The target was DNA polymerase III subunit beta from Clostridium botulinum.

Target sequence: MKFIISRKDLLNRLNGISEAITNSSSEALLKDIVIVAGYNTLYLMGKYLDFKITLQTNCEVLEVGTILVESEIFKNIIEDIDDDYITVKSFDHNCINISSINSNLNIFTKNITTYL

Starting minibinder: MAKELLKKVKKKFKKKFGIEISEELIKIVESAIESFDPNDNYIIIIEFYYNGEIIAIIIIVNNGEQEILIFQGSKKDYEKLLQ

Co-folded model of the target and the binder:
């Protein structure tokens, strides 16, 4: 999986999922989100006991794929980046690189089968 | 503008299901809408579940014009949630 996205667009969707969780009666501490990179589109998905929320955005997708990440870890990294565009690419089966003009770091992903 | 869009969602939901959307569910819809810049293009999809089955799907599309699509999974299951 590899995509290039506006930092603002990505953060807006991450915040939307976090706020929907806060306003639900679900006490699920589901801190994971699924990111699906399709044809020039990302889908960010949170699934909770009583609802599923999918937020879409357009971006450049270089390789299609799916990852599972801890939402707060991922959101905090994106908030701390001081660049307008972010490249995310997967390495191995459980790692992604997050890079921009002034940032480059790797984080672990989770096994998608644990989310299903 | 989120207030006007929520008013449209409530109206269409009542027209489709014949009952008022619950305050809990409308707060989830509100949170999703408020996460977007009203001038951006976006798609919001919210699926509501009861006992593992979809009872309602709300889709909000903004692409220069705002469209709201509401699909019914099971009206009887939604009515059980209100009891």
């Amino acid at each position: 999986m590899k995509f290039i996205i506006s930092r603002k667009d990505l953060l807006n969707r991450l915040n939307g999922i976090s706020e929907a969780i806060t306003n639900s009666s679900s006490e699920a501490l589901l801190k994971d989100i699924v990111i699906v990179a399709g044809y020039n589109t990302l889908y960010l998905m949170g699934k909770y006991l009583d609802f599923k929320i999918t937020l879409q955005t357009n971006c450049e997708v270089l390789e299609v794929g799916t990852i599972l990440v801890e939402s707060e870890i991922f959101k905090n990294i994106i908030e701390d980046i001081d660049d307008d565009y972010i490249t995310v690419k997967s390495f191995d089966h459980n790692c992604i690189n997050i890079s921009s003009i002034n940032s480059n770091l790797n984080i672990f992903t989770k096994n998608i089968t644990t989310y299903l | 503008m989120a207030k006007e869009l929520l008013k449209k969602v409530k109206k269409k939901f009542k027209k489709k299901f014949g009952i008022e959307i619950s305050e809990e569910l409308i707060k989830i819809v509100e949170s999703a809408i408020e996460s977007f810049d009203p001038n951006d293009n976006y798609i919001i999809i919210i699926e509501f579940y009861y006992n593992g089955e979809i009872i309602a799907i709300i889709i909000i599309v903004n692409n220069g014009e705002q469209e709201i699509l509401i699909f019914q999974g099971s009206k009887k299951d939604y009515e059980k949630l209100l009891q």

All structures and outcomes here were computed rather than measured, by evaluating the interfaces of predicted complexes.

## Mutant 1: I45→L

The binder substitution I45→L was predicted to be deleterious. In the binder's first strand, leucine kept isoleucine's backbone hydrogen bond with target T54 and added packing there. However, the hydrogen bonds from binder I43 to target Q56 and binder E24 to target S25 disappeared.

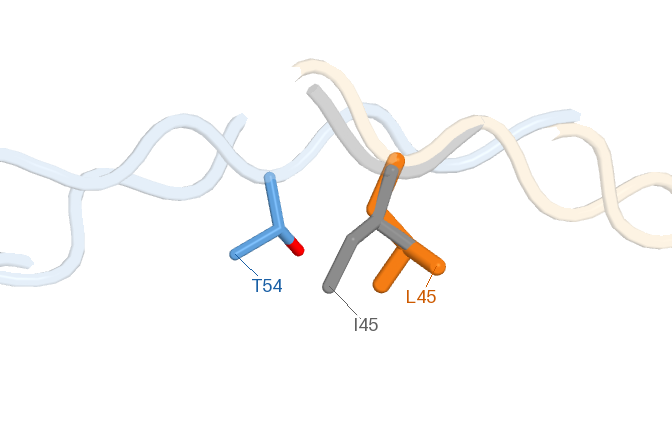
I45→L beside target T54, with the old side chain gray, the new one orange and the target blue. Here and below, any dashes link polar atoms that lie close in one sampled model; some don't hold up in repeat predictions, and the text doesn't count them.

## Mutant 2: E47→M

Predicted affinity was far lower with E47→M. This first-strand glutamate had paired backbones with target K52 and lain against it, whereas the mutant could not be placed reliably on the target. A negative charge beside that lysine may have helped align the strand.

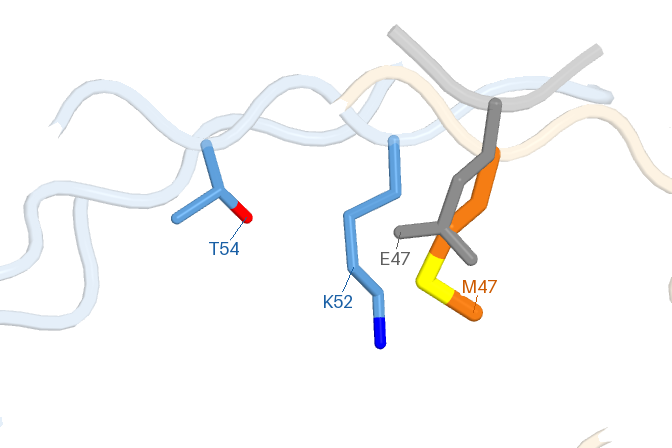
E47→M with target K52 and T54.

## Mutant 3: Y42→F

Y42→F outperformed the parent sequence in silico and was carried forward. Either ring only grazed target Q56 from the first strand, although binder S35 gained packing against target R13. The contacts did not clearly explain why removing the hydroxyl helped.

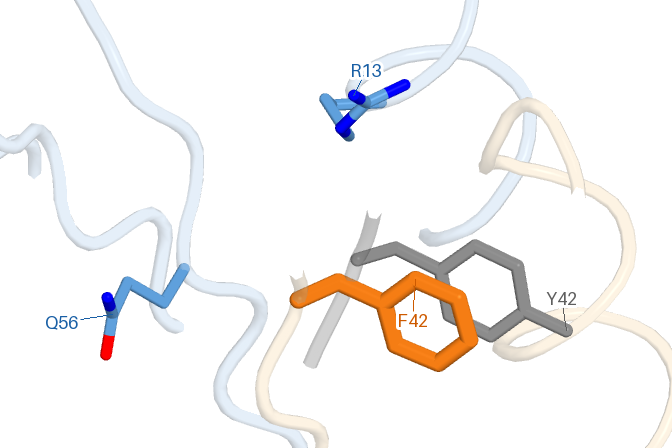
Y42→F with target R13 and Q56.

## Mutant 4: S35→F + I43→V

The calculation strongly disfavored S35→F + I43→V. In the binder's second helix, S35 had packed against target R13 and made a backbone hydrogen bond with it; the much larger phenylalanine lay against target N15, G16 and E19 instead. Binder V43 still touched target Q56 but lacked isoleucine's backbone bond to it. A new salt bridge between binder E47 and target K52 did not compensate.

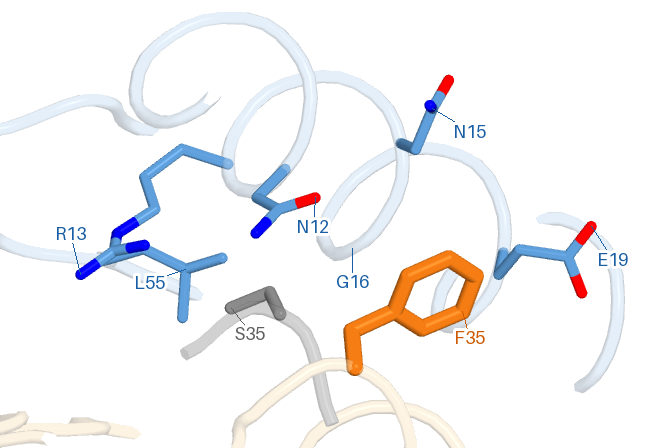
S35→F with target residues including R13, N15, G16 and E19.

## Mutant 5: I45→T + F48→Y

I45→T + F48→Y was predicted to be beneficial, and both substitutions joined the parent sequence. These strand positions kept their roles, with T45 pairing backbones with target T54 and binder Y48 resting on target F51. The binder shifted, bringing its L25 against target F51 and I53 and its I28 against target A20, while its K27 left target N23. Neither substitution could be credited separately.

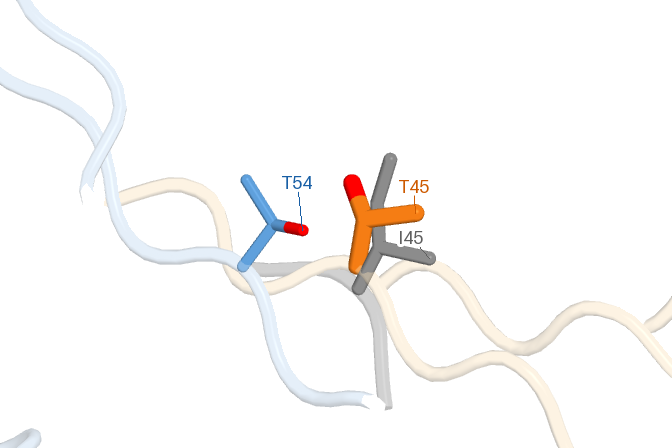
I45→T beside target T54.

## Mutant 6: I43→V

On its own, I43→V was predicted to be neutral and was not kept. Valine met target Q56 as isoleucine had, so the extra carbon seemed dispensable. This pointed toward S35→F as the problem in mutant 4, although the parent sequence had since changed.

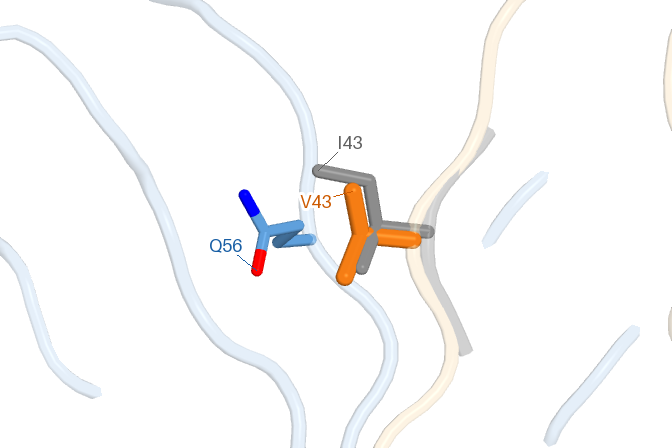
I43→V beside target Q56.

## Mutant 7: E24→S + E47→K

E24→S + E47→K was predicted to be highly damaging. Position 24, in the second helix, made only glancing contact before and after. Binder K47 retained the backbone bond with target K52 but lost glutamate's packing and salt bridge. Placing like charges together was the likelier cause, though that substitution was not tested alone.

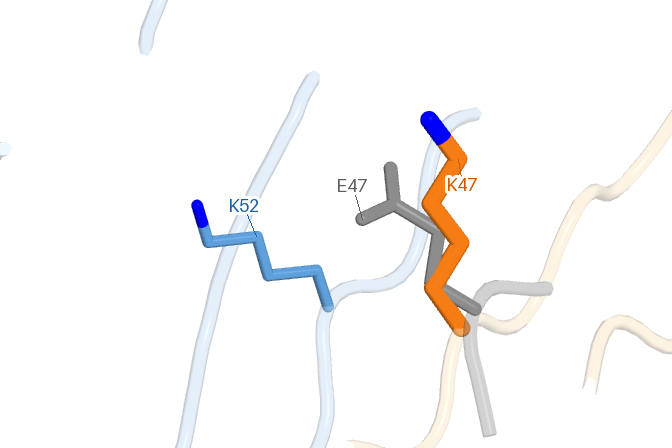
E47→K beside target K52.

## Mutant 8: E24→R

Predicted affinity was essentially unchanged by E24→R, so the parent sequence kept E24. Glutamate had merely brushed target N23, S24, S25 and F51, while arginine formed a hydrogen bond with target S24. Charge at this position appeared to matter little.

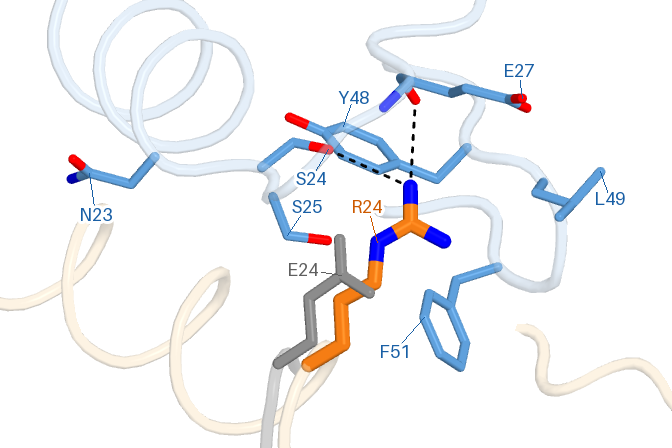
E24→R with target residues including N23, S24, S25 and F51.

## Mutant 9: A32→V

A32→V was favored by the calculation and entered the parent sequence. From the second helix, alanine had packed only against target G16; valine also reached A20 and L55. Its extra methyl groups probably filled nonpolar space beside the small residues of the target helix.

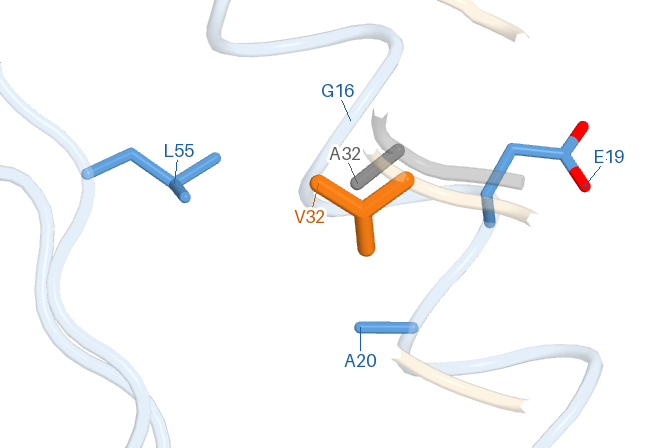
A32→V with target G16, E19, A20 and L55.

## Mutant 10: L82→M

L82→M was predicted to be tolerated, with no gain, and was not adopted. Neither side chain made lasting contact with the target from this position in the binder's third helix.

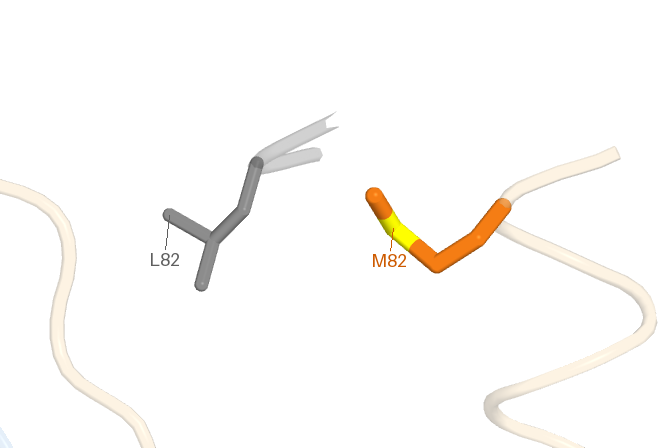
L82→M, with the old binder laid onto the new pose and no target residue near enough to draw.

## Mutant 11: S31→R

S31→R underperformed the parent sequence in silico. The second-helix serine had formed a hydrogen bond with target N23, which arginine only leaned against. Binder I28 also exchanged target N23 and S24 for target Y48, suggesting that the long side chain disturbed the seating of the helix.

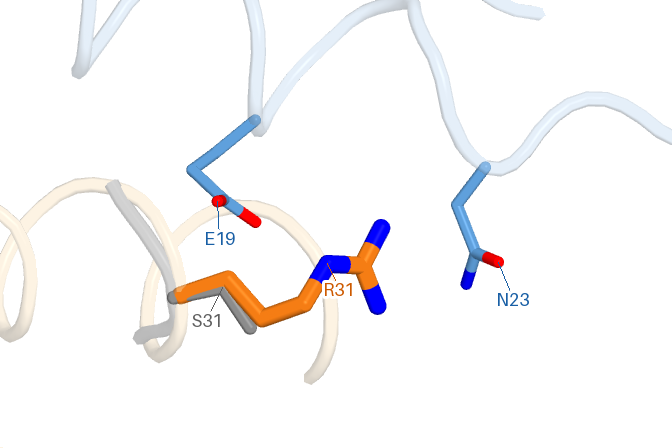
S31→R with target E19 and N23.

## Mutant 12: T45→Y

With T45→Y, predicted affinity was lower. Tyrosine kept the backbone bond with target T54, added packing against T54 and Q56, and hydrogen-bonded to Q56, while binder I28 lost target N23. As with leucine, extra contact here brought no benefit. Threonine and isoleucine both branch at the β-carbon, which may have suited the strand better.

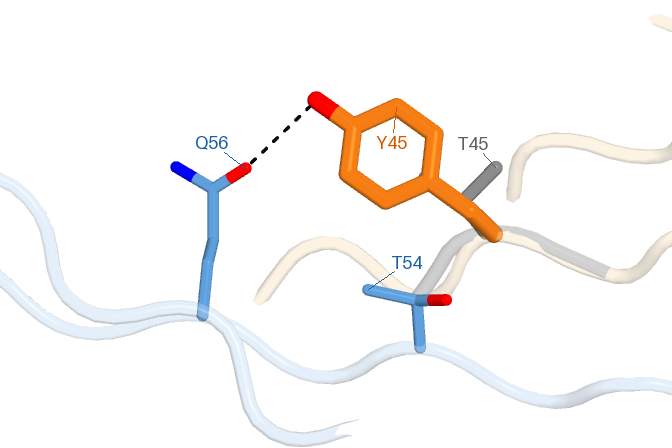
T45→Y with target T54 and Q56.

## Mutant 13: E47→D

The calculation disfavored E47→D. Aspartate preserved the backbone bond and packing with target K52 and formed a salt bridge to it. Elsewhere, binder I28, V32 and F36 lost target S24, A20 and L55, respectively. The shorter side chain may have engaged the lysine at the expense of that packing, so charge alone seemed insufficient.

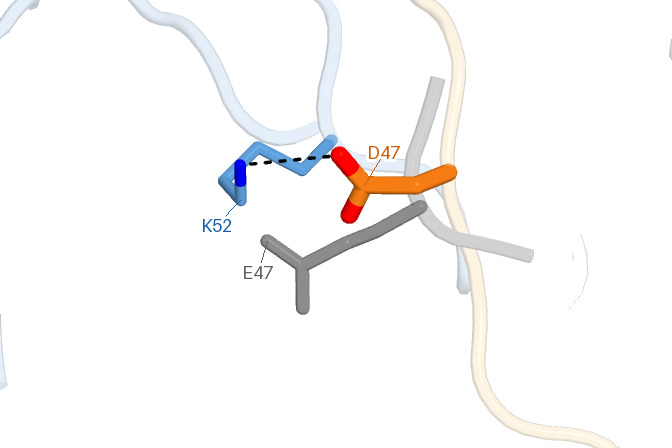
E47→D beside target K52.

## Mutant 14: F36→A + I43→M

F36→A + I43→M underperformed by a wide margin in silico. From the loop after the second helix, F36 had nestled against target N12, R13 and L55, whereas alanine hardly reached N12. Binder M43 maintained contact with target Q56, but binder S31 lost its hydrogen bond to target N23. Removal of the ring was the more plausible cause, though it was not isolated.

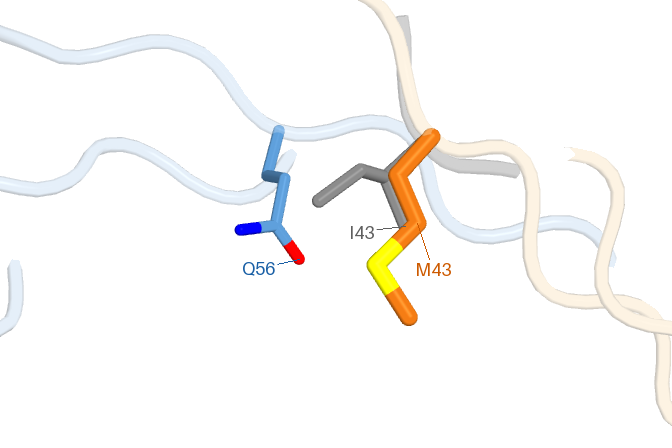
I43→M beside target Q56.

## Mutant 15: N41→L

N41→L was predicted to be strongly deleterious. This loop position kept its backbone hydrogen bond to target R13, yet binder I28, V32 and F36 parted from target N23, A20 and L55, respectively. The local contact did not explain the result; asparagine, which is common in turns, may have supported the shape of the loop.

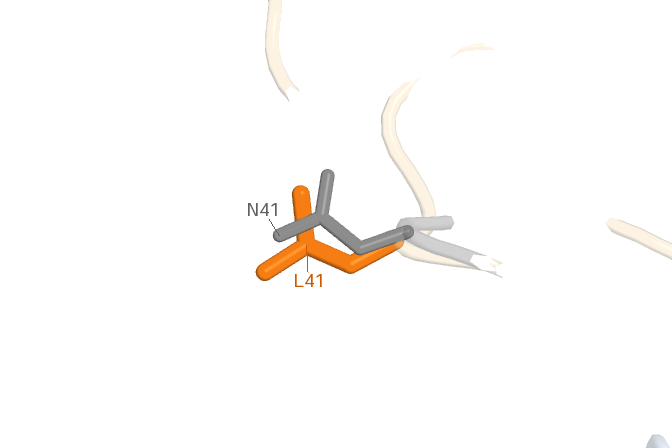
N41→L, with no target residue near enough to draw.

## Mutant 16: I28→L + F36→Y

Predicted affinity was much lower for I28→L + F36→Y. In the second helix, I28 had covered target A20, N23 and S24, but its isomer leucine contacted target F51 instead. Binder Y36 kept target R13 and L55 while losing N12, and binder V32 lost target A20. Together, these conservative substitutions appeared to loosen the fit along the target helix.

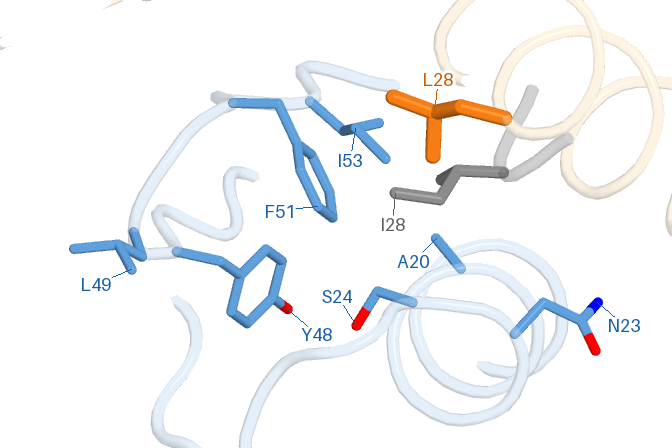
I28→L with target residues including A20, N23, S24 and F51.

## Mutant 17: F36→Y

F36→Y alone was predicted to be damaging. Tyrosine retained target R13 but gave up N12 and L55, and binder I28 and V32 also lost packing. The added hydroxyl may have fitted poorly near the nonpolar target L55. The larger penalty in mutant 16 suggested that I28→L had done further harm there.

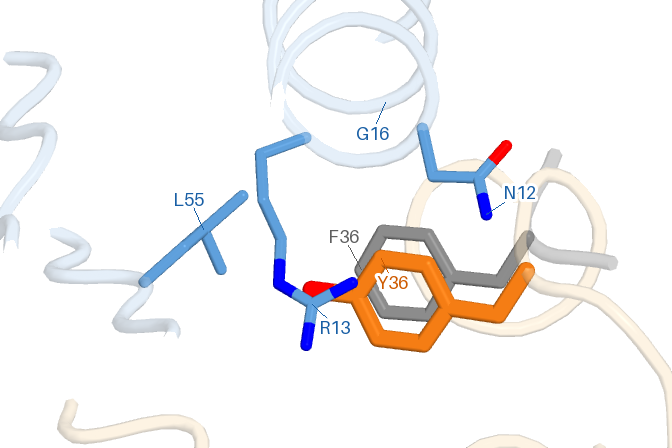
F36→Y with target N12, R13, G16 and L55.

## Mutant 18: V32→N + E47→Y

V32→N + E47→Y was heavily disfavored by the calculation, and no dependable binding arrangement emerged. A polar amide replaced the valine that had met target G16, A20 and L55, and an uncharged ring replaced the glutamate beside target K52. Either or both could have been responsible.

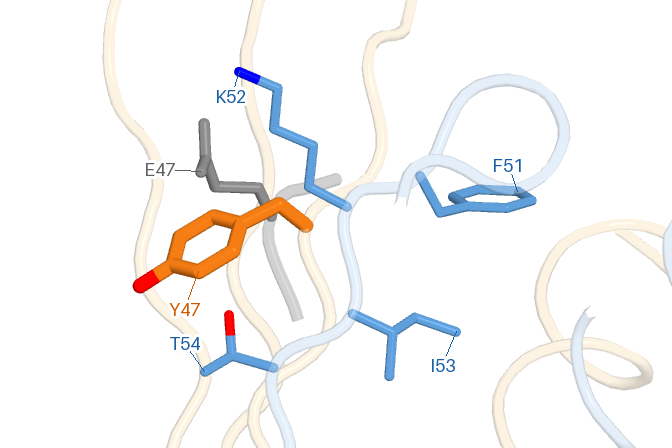
E47→Y, laid onto the earlier design's pose, with target F51, K52, I53 and T54.

## Final design

The best design was mutant 9, which carried A32→V + Y42→F + I45→T + F48→Y. It far outperformed the starting sequence in silico, and its interface was predicted with confidence.

Final sequence: MAKELLKKVKKKFKKKFGIEISEELIKIVESVIESFDPNDNFIITIEYYYNGEIIAIIIIVNNGEQEILIFQGSKKDYEKLLQ

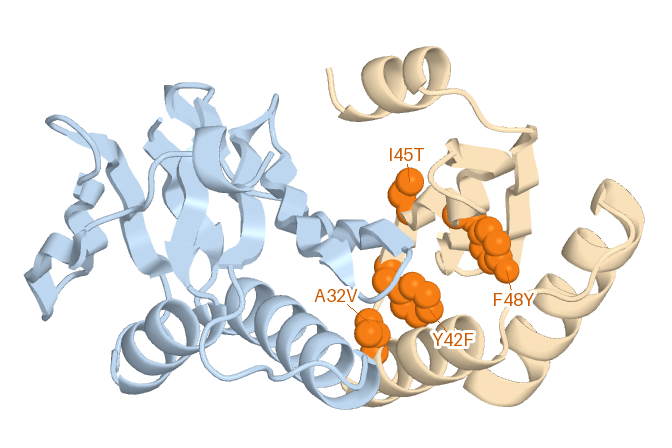
The final complex, with the target pale blue, the binder pale orange and side chains that differ from the start as orange spheres.

## What the target wants from a binder

The predictions favored a binder strand whose positions 45, 47 and 49 paired backbones with target T54, K52 and D50. Glutamate did best at 47, probably for both its charge and its length, and β-branched residues at 45 fared better than leucine or tyrosine. An aromatic ring at binder position 48 lay against target F51, and phenylalanine was preferred at 42 for unclear reasons.

Along the target helix, the calculation favored isoleucine at binder position 28, a small hydrogen-bonding serine at 31 facing target N23, and a compact nonpolar valine at 32 over target G16, A20 and L55. In the binder's loop, it preferred phenylalanine at 36, against target N12, R13 and L55, and asparagine at 41. Binder positions 24, 43 and 82 tolerated the single substitutions tried.

The predictions argued against removing or shortening the acid at 47, adding bulk at 31 and probably 35, altering the ring at 36, and placing leucine at 41 or probably 28. New local contacts often failed to help when binder residues 28, 32 or 36 lost their packing.